Client: The target is a MoaD family protein from a Nitrososphaerales archaeon.

Target sequence: MIKTQVRLLGDLREAMGKEKLEIELSSNLSLKELIEDKLLRYEKLEEHLIDPATKKIRTDIIILVNERSIESSIESEIVKDGDIITLAPVVAGG

Starting nanobody: QVQLVESGGGLVQAEGSLRLSCLVSGDYSNVYAMGWYRQAPGKQREFVARIFRRGATSYADSVRGRFTISKDNSKKTLYLQMGSLQPEDTAVYYCRLMSDDEYWGQGTQVTVSS

The predicted pose of the binder on its target:
């Protein structure tokens, strides 16, 4: 069993009404699989994470794993036990 | 009670196209995504595509760029537009609703000849 946290900042936090989601996984998943299987089930997260024109994750959202930027795609980033994943929308002028 | 009825399967030549439909009836308000899976002879059932409540989509790598999932909420129908079909796409295709409960259709056969 793998336990991980997702931290939601900015409009994501406001949309969900909470800053943190605790997520349990039965196996190591890619970051893409975690987002699709555990986050996009919430309609408010789908509304605020997904660009309605492209149907993909907004390019202005920074994704951190343990406070570091991912250097590859979300398809290749593997989520491990104890990881803290932060989704941070970039705020212009901010 | 939720019911799923697939249609649109058949025999098609390589490089051809088909559109699958899945009519959904009953109360599915707790469903967060709808999708298509397929099972070829001798293989395990595999994910093909899914669409979320607000239109976000995800595809298996093997079908990306060739298949398009869509839905029409007014007709309660899920679609899979399949293009550039190849013999390896031959399978029974299943409609699925994704929720805490498990909902599957009975499947529709797609056969792609060379």
């Amino acid at each position: 069993m793998i336990k991980t946290q997702v931290r939601l900042l900015g409009d994501l936090r406001e949309a969900m009404g909470k800053e943190k989601l605790e997520i349990e996984l039965s196996s190591n998943l890619s970051l893409k699989e975690l987002i699709e299987d555990k986050l996009l089930r919430y309609e408010k997260l789908e509304e605020h994470l997904i660009d309605p024109a492209t149907k993909k994750i907004r390019t202005d959202i920074i994704i951190l794993v343990n406070e570091r930027s991912i250097e590859s795609s979300i398809e290749s980033e593997i989520v491990k036990d104890g990881d803290i994943i932060t989704l941070a929308p970039v705020v212009a002028g901010g | 009670q939720v019911q799923l009825v697939e249609s649109g399967g058949g025999l098609v030549q390589a490089e051809g196209s088909l559109r699958l439909s899945c009519l959904v009836s009953g109360d599915y308000s707790n469903v967060y995504a709808m999708g298509w899976y397929r099972q070829a002879p001798g293989k395990q059932r595999e994910f093909v595509a899914r669409i979320f409540r607000r239109g976000a989509t995800s595809y298996a790598d093997s079908v990306r760029g060739r298949f398009t999932i869509s839905k029409d909420n007014s007709k309660k129908t899920l679609y899979l537009q399949m293009g550039s079909l190849q013999p390896e796409d031959t399978a029974v295709y299943y409609c699925r609703l994704m929720s805490d409960d498990e909902y599957w259709g009975q499947g529709t056969q797609v056969t792609v000849s060379s």

Consultant: All structures and outcomes here are computed predictions, untested by experiment.

Client: Binder F52 rests against target E36 and L40. Binder R54 touches target E43, E46 and E47, forming a salt bridge with E43. Does F52W/R54L, in CDR2, weaken binding?

Consultant: No, it is predicted to strengthen it, and this mutant becomes the template. W52 keeps the packing and adds a hydrogen bond to target E36's backbone. L54 loses the salt bridge but keeps its neighbours. The indole may help, though neither mutation is isolated.

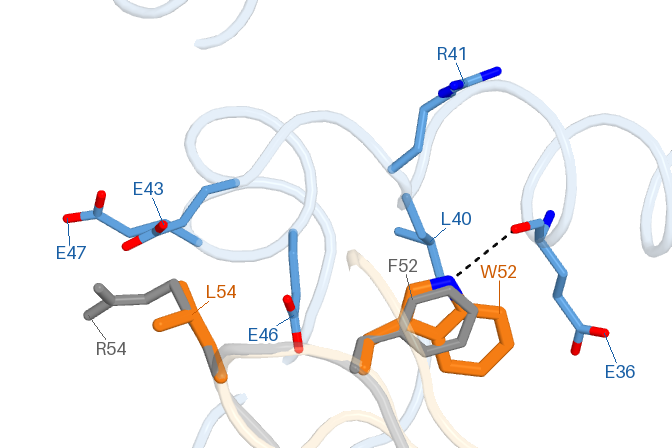
F52W/R54L, with old side chains gray, new ones orange, and target residues, including E36, L40 and E46, blue. These views use one predicted model apiece and draw its polar contacts as dashes; a bond that most other predictions lack is treated as absent in the text.

Client: Binder S58 hydrogen-bonds to target E36. Would you expect S58T to destabilise the complex?

Consultant: Yes, it is likely much less stable, so the template stays. No reliable binding pose emerges. Threonine's extra methyl may hinder placement of the hydroxyl.

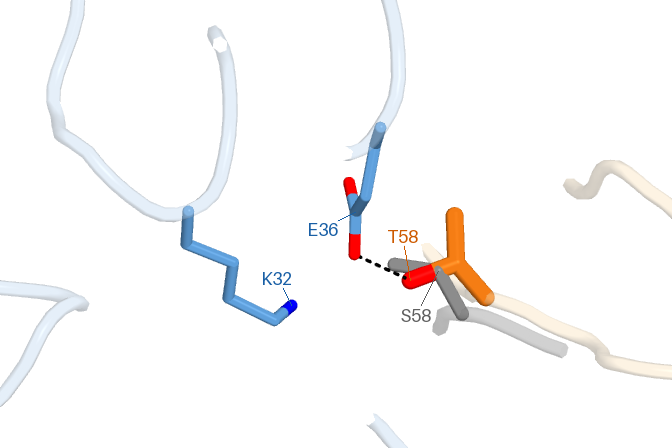
S58T beside target K32 and E36.

Client: Binder W52 and S58 both hydrogen-bond to target E36. W52F/S58T: good idea or bad idea for binding?

Consultant: Bad idea; predicted binding drops. Both bonds disappear, leaving F52 against target L40 and T58 against E36. Binder R53 gains a salt bridge to target E43, apparently too little compensation. The contacts don't explain why this fares less badly than S58T alone.

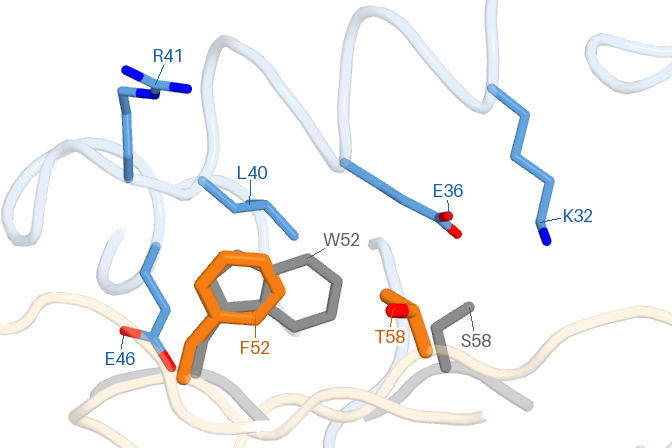
W52F/S58T with target E36 and L40.

Client: Binder L54 lies against target E43, E46 and E47, while binder T57 grazes target K55. How would L54D/T57S change the interaction?

Consultant: It would likely weaken it greatly, with no dependable pose. Aspartate among three glutamates suggests charge repulsion, although T57S could contribute.

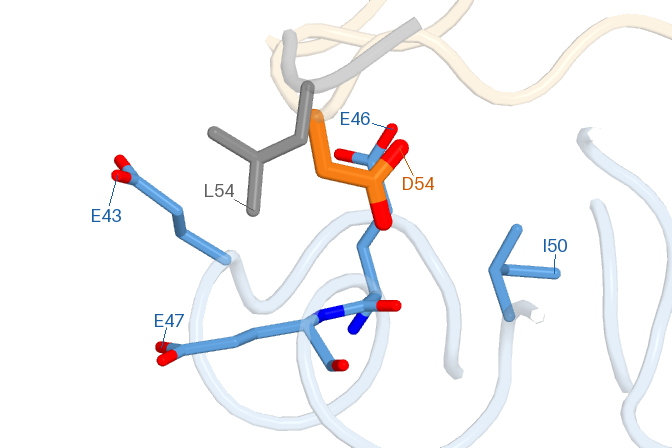
L54D laid onto the template's pose, near target E43, E46 and E47.

Client: Binder R50, in CDR2, forms a salt bridge with target D37. After R50Y, how well does this binder bind?

Consultant: Probably far less well. The nanobody cannot be placed with confidence. Neutral tyrosine cannot replace the charge pair, which suggests that pair is an anchor.

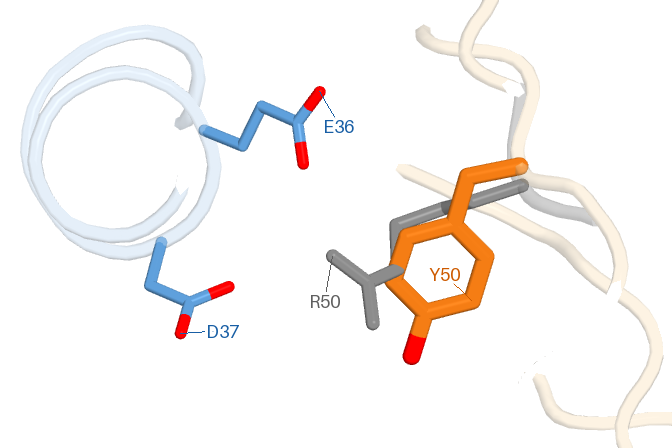
R50Y near target E36 and D37.

Client: Binder G55 makes a backbone hydrogen bond to target E46. Does R50Y/G55R, which also changes target D37's partner, weaken binding?

Consultant: Yes, sharply, in the prediction. The pose is again uncertain, so an arginine further along the loop apparently cannot stand in for R50.

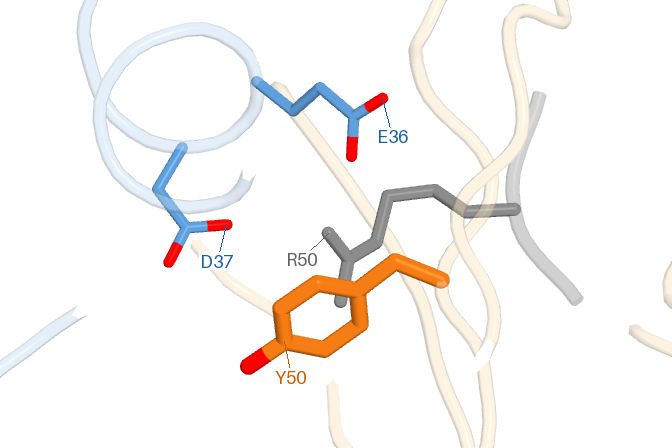
R50Y, from R50Y/G55R, with target E36 and D37.

Client: Binder W52 covers target E36 and L40, and binder L54 meets the target's three glutamates. Would you expect W52S/L54K to destabilise the complex?

Consultant: Yes, likely severely, with no convincing pose. Lysine should suit acidic neighbours, as the original arginine does, so I suspect the lost aromatic surface at 52, though the effects aren't separated.

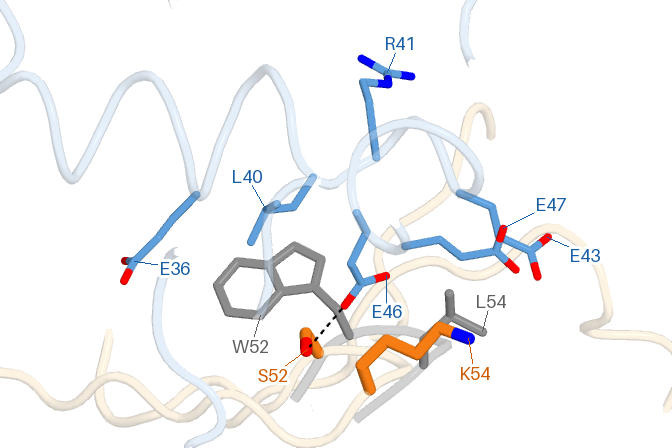
W52S/L54K among target E36, L40, E43 and E46.

Client: R50A/L54R replaces the binder's partner for target D37 and its leucine against target E43, E46 and E47. Good idea or bad idea?

Consultant: Bad idea; predicted binding falls steeply and no clear pose emerges. The starting design accommodates R54, making the missing R50 salt bridge the likelier cause.

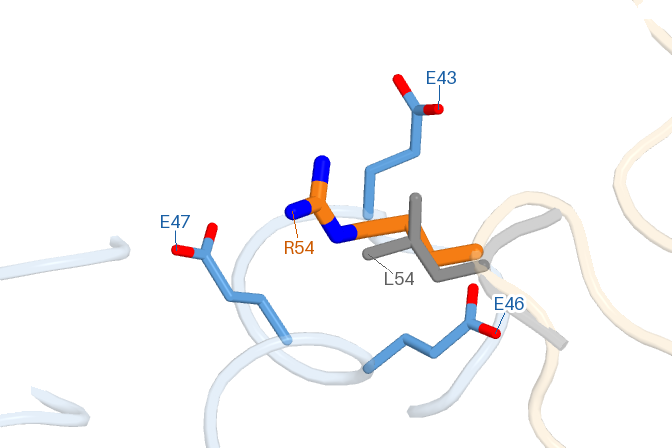
L54R beside target E43, E46 and E47.

Client: With binder R50 paired to target D37 and binder G55 bonded to target E46, how would R50N/G55D change the interaction?

Consultant: It would be expected to weaken it greatly, leaving the pose unresolved. Asparagine is short and uncharged, so this fits the other R50 replacements and says little about G55D.

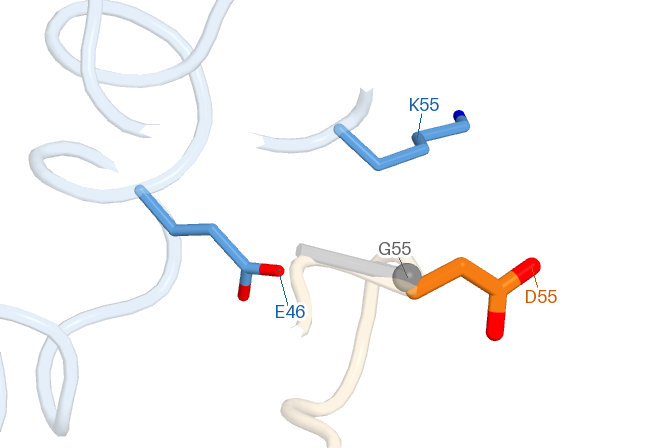
G55D near target E46 and K55.

Client: Binder Y32, in CDR1, leans on target R41, and binder G55 has that backbone bond to target E46. After Y32W/G55D, how well does it bind?

Consultant: Probably better than before, and this becomes the template. W32 still leans on target R41, while D55 keeps the backbone bond and reaches target K55. A broader ring against arginine and an acid near lysine are both plausible gains, but neither can claim sole credit.

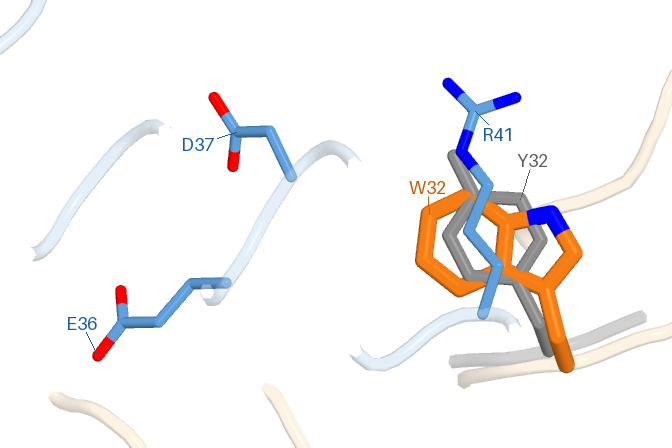
Y32W with target R41, E36 and D37.

Client: Binder A56, in CDR2, touches target E46 and I50, with a backbone hydrogen bond to E46. Does A56Y weaken binding?

Consultant: No, predicted binding is far stronger, so the template takes A56Y. Tyrosine hydrogen-bonds to target E36 and nestles among E36, L40, I50, K56 and I57, probably filling space that alanine leaves empty.

Nearby contacts shift too. Binder R53 gains packing and a salt bridge with target E46, while binder L54 leaves target E43. Backbone bonds from binder 55 and 56 to target E46, and from binder T57 to target K55, are lost.

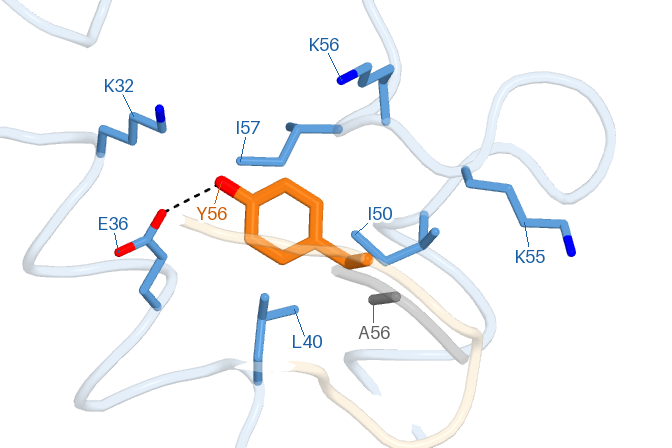
A56Y among target E36, L40, I50, K56 and I57.

Client: Binder L54 now touches target E46 and E47, and binder Y56 bonds to target E36. Would you expect L54I/Y56F to destabilise the complex?

Consultant: Yes, likely by a large margin. F56 keeps the ring's contacts but loses the hydrogen bond. I54 trades target E47 for I50 and adds a backbone bond to target K55, while binder R53 loses its bond to target R41's backbone. The missing hydroxyl may matter, as may isoleucine's branching close to the backbone.

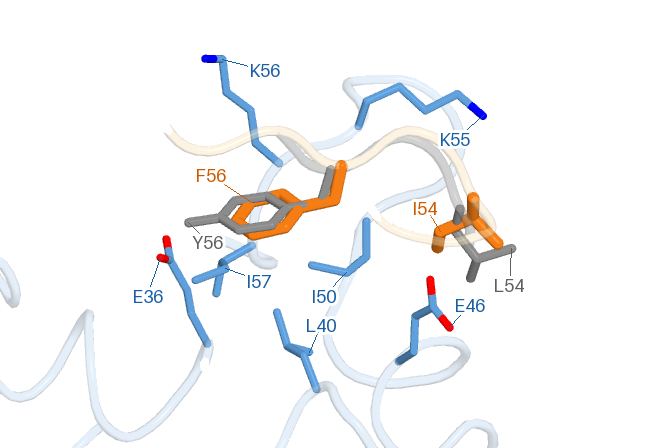
L54I/Y56F with target E36, E46, I50 and K55.

Client: L54N/S58R changes that same leucine and the binder serine bonded to target E36. Good idea or bad idea?

Consultant: Bad idea; computed binding drops heavily. R58 forms salt bridges with target E36 and D37, while N54 keeps target E46 but loses E47. New charge pairs apparently don't guarantee a gain: lost leucine packing or arginine's bulk may outweigh them.

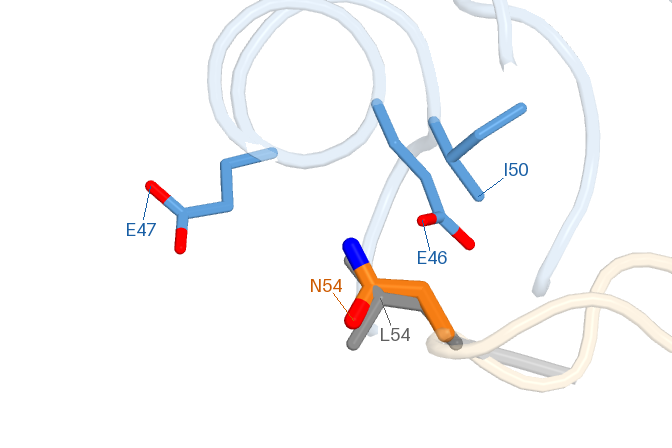
L54N near target E46, E47 and I50.

Client: Binder R53 engages target R41, E43 and E46, and binder Y56 sits among target E36, L40 and I50. How would R53G/Y56L change the interaction?

Consultant: It would likely weaken it drastically, with no trustworthy pose. Glycine removes the charged side chain and may loosen the loop, while leucine lacks tyrosine's ring and hydroxyl. Either could be responsible.

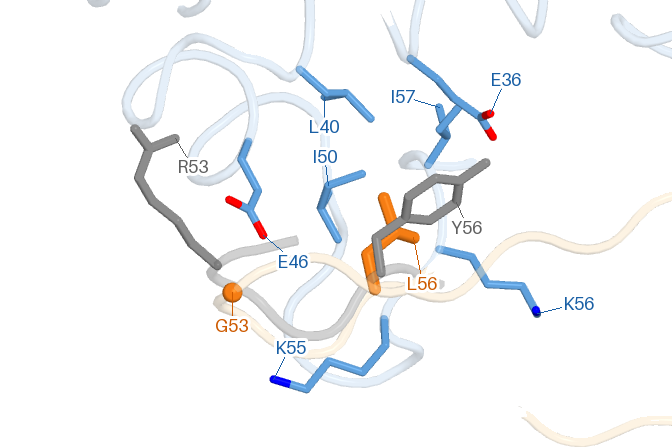
R53G/Y56L with target E36, L40, E46 and I50.

Client: Binder D55 has a salt bridge with target K55, and binder S58 its hydrogen bond to target E36. After D55M/S58E, how well does it bind?

Consultant: Probably less well. M55 exchanges the bridge for contact with target I50 and P52 and a backbone bond to E46. E58 pairs with target K32 but sits near the negative E36. Elsewhere, binder R53 loses its bridge to target E46 and binder Y56 leaves target K56, although L54 and Y56 regain some earlier contacts. Poorer charge matching may explain the decline.

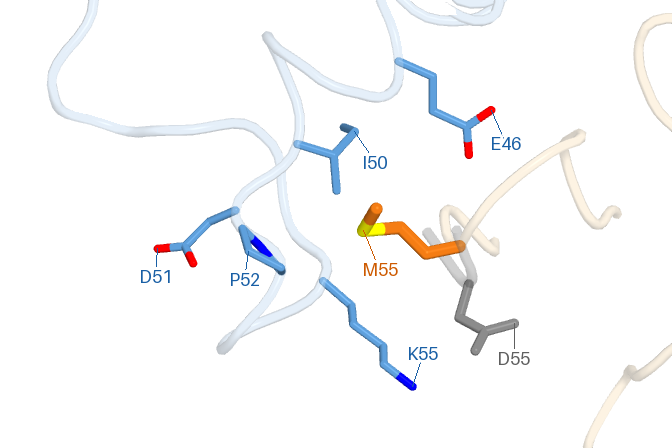
D55M beside target E46, I50, P52 and K55.

Client: Binder D55 pairs with target K55, next to binder Y56 with its packing and bond to target E36. Does D55Y/Y56R weaken binding?

Consultant: Yes, the predicted loss is large, and no pose is well supported. It probably costs both the charge pair and the aromatic fit, and would put a positive charge near the target's K56 and nonpolar side chains.

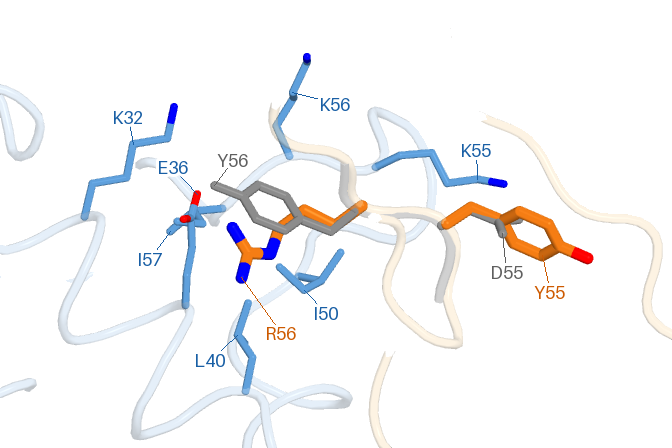
D55Y/Y56R laid onto the template's pose, near target E36, I50, K55 and K56.

Client: Which design comes out best overall?

Consultant: The template carrying Y32W/F52W/R54L/G55D/A56Y. It is predicted to bind far better than the start, with a confidently modelled interface.

Final sequence: QVQLVESGGGLVQAEGSLRLSCLVSGDYSNVWAMGWYRQAPGKQREFVARIWRLDYTSYADSVRGRFTISKDNSKKTLYLQMGSLQPEDTAVYYCRLMSDDEYWGQGTQVTVSS

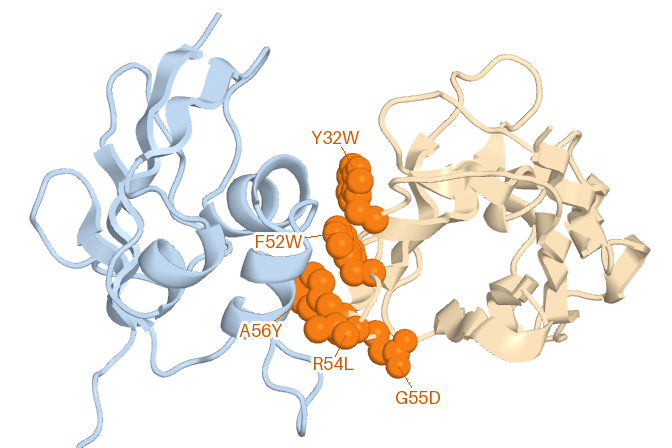
The whole final complex, with the target pale blue, the binder pale orange and side chains that differ from the start as orange spheres.

Client: What does this target want from a binder?

Consultant: The predictions favour a CDR2 that matches the target's acidic helices and covers the nonpolar loop residues nearby. Single mutations give the clearest evidence: binder R50 for target D37, a small serine at 58 for target E36, and tyrosine at 56 to reach target E36 while packing against L40, I50 and I57.

Support is less direct for the binder positions changed in pairs: tryptophan at 52 over target E36 and L40, arginine at 53 and leucine at 54 against target E46, aspartate at 55 for target K55, and CDR1's tryptophan at 32 against target R41.

The predictions argue against replacing R50, enlarging S58, shrinking W52 or R53, or putting acids at 54 or 58 beside the target's glutamates. Even conservative changes deserve caution, since S58T and L54I/Y56F both carry large predicted losses.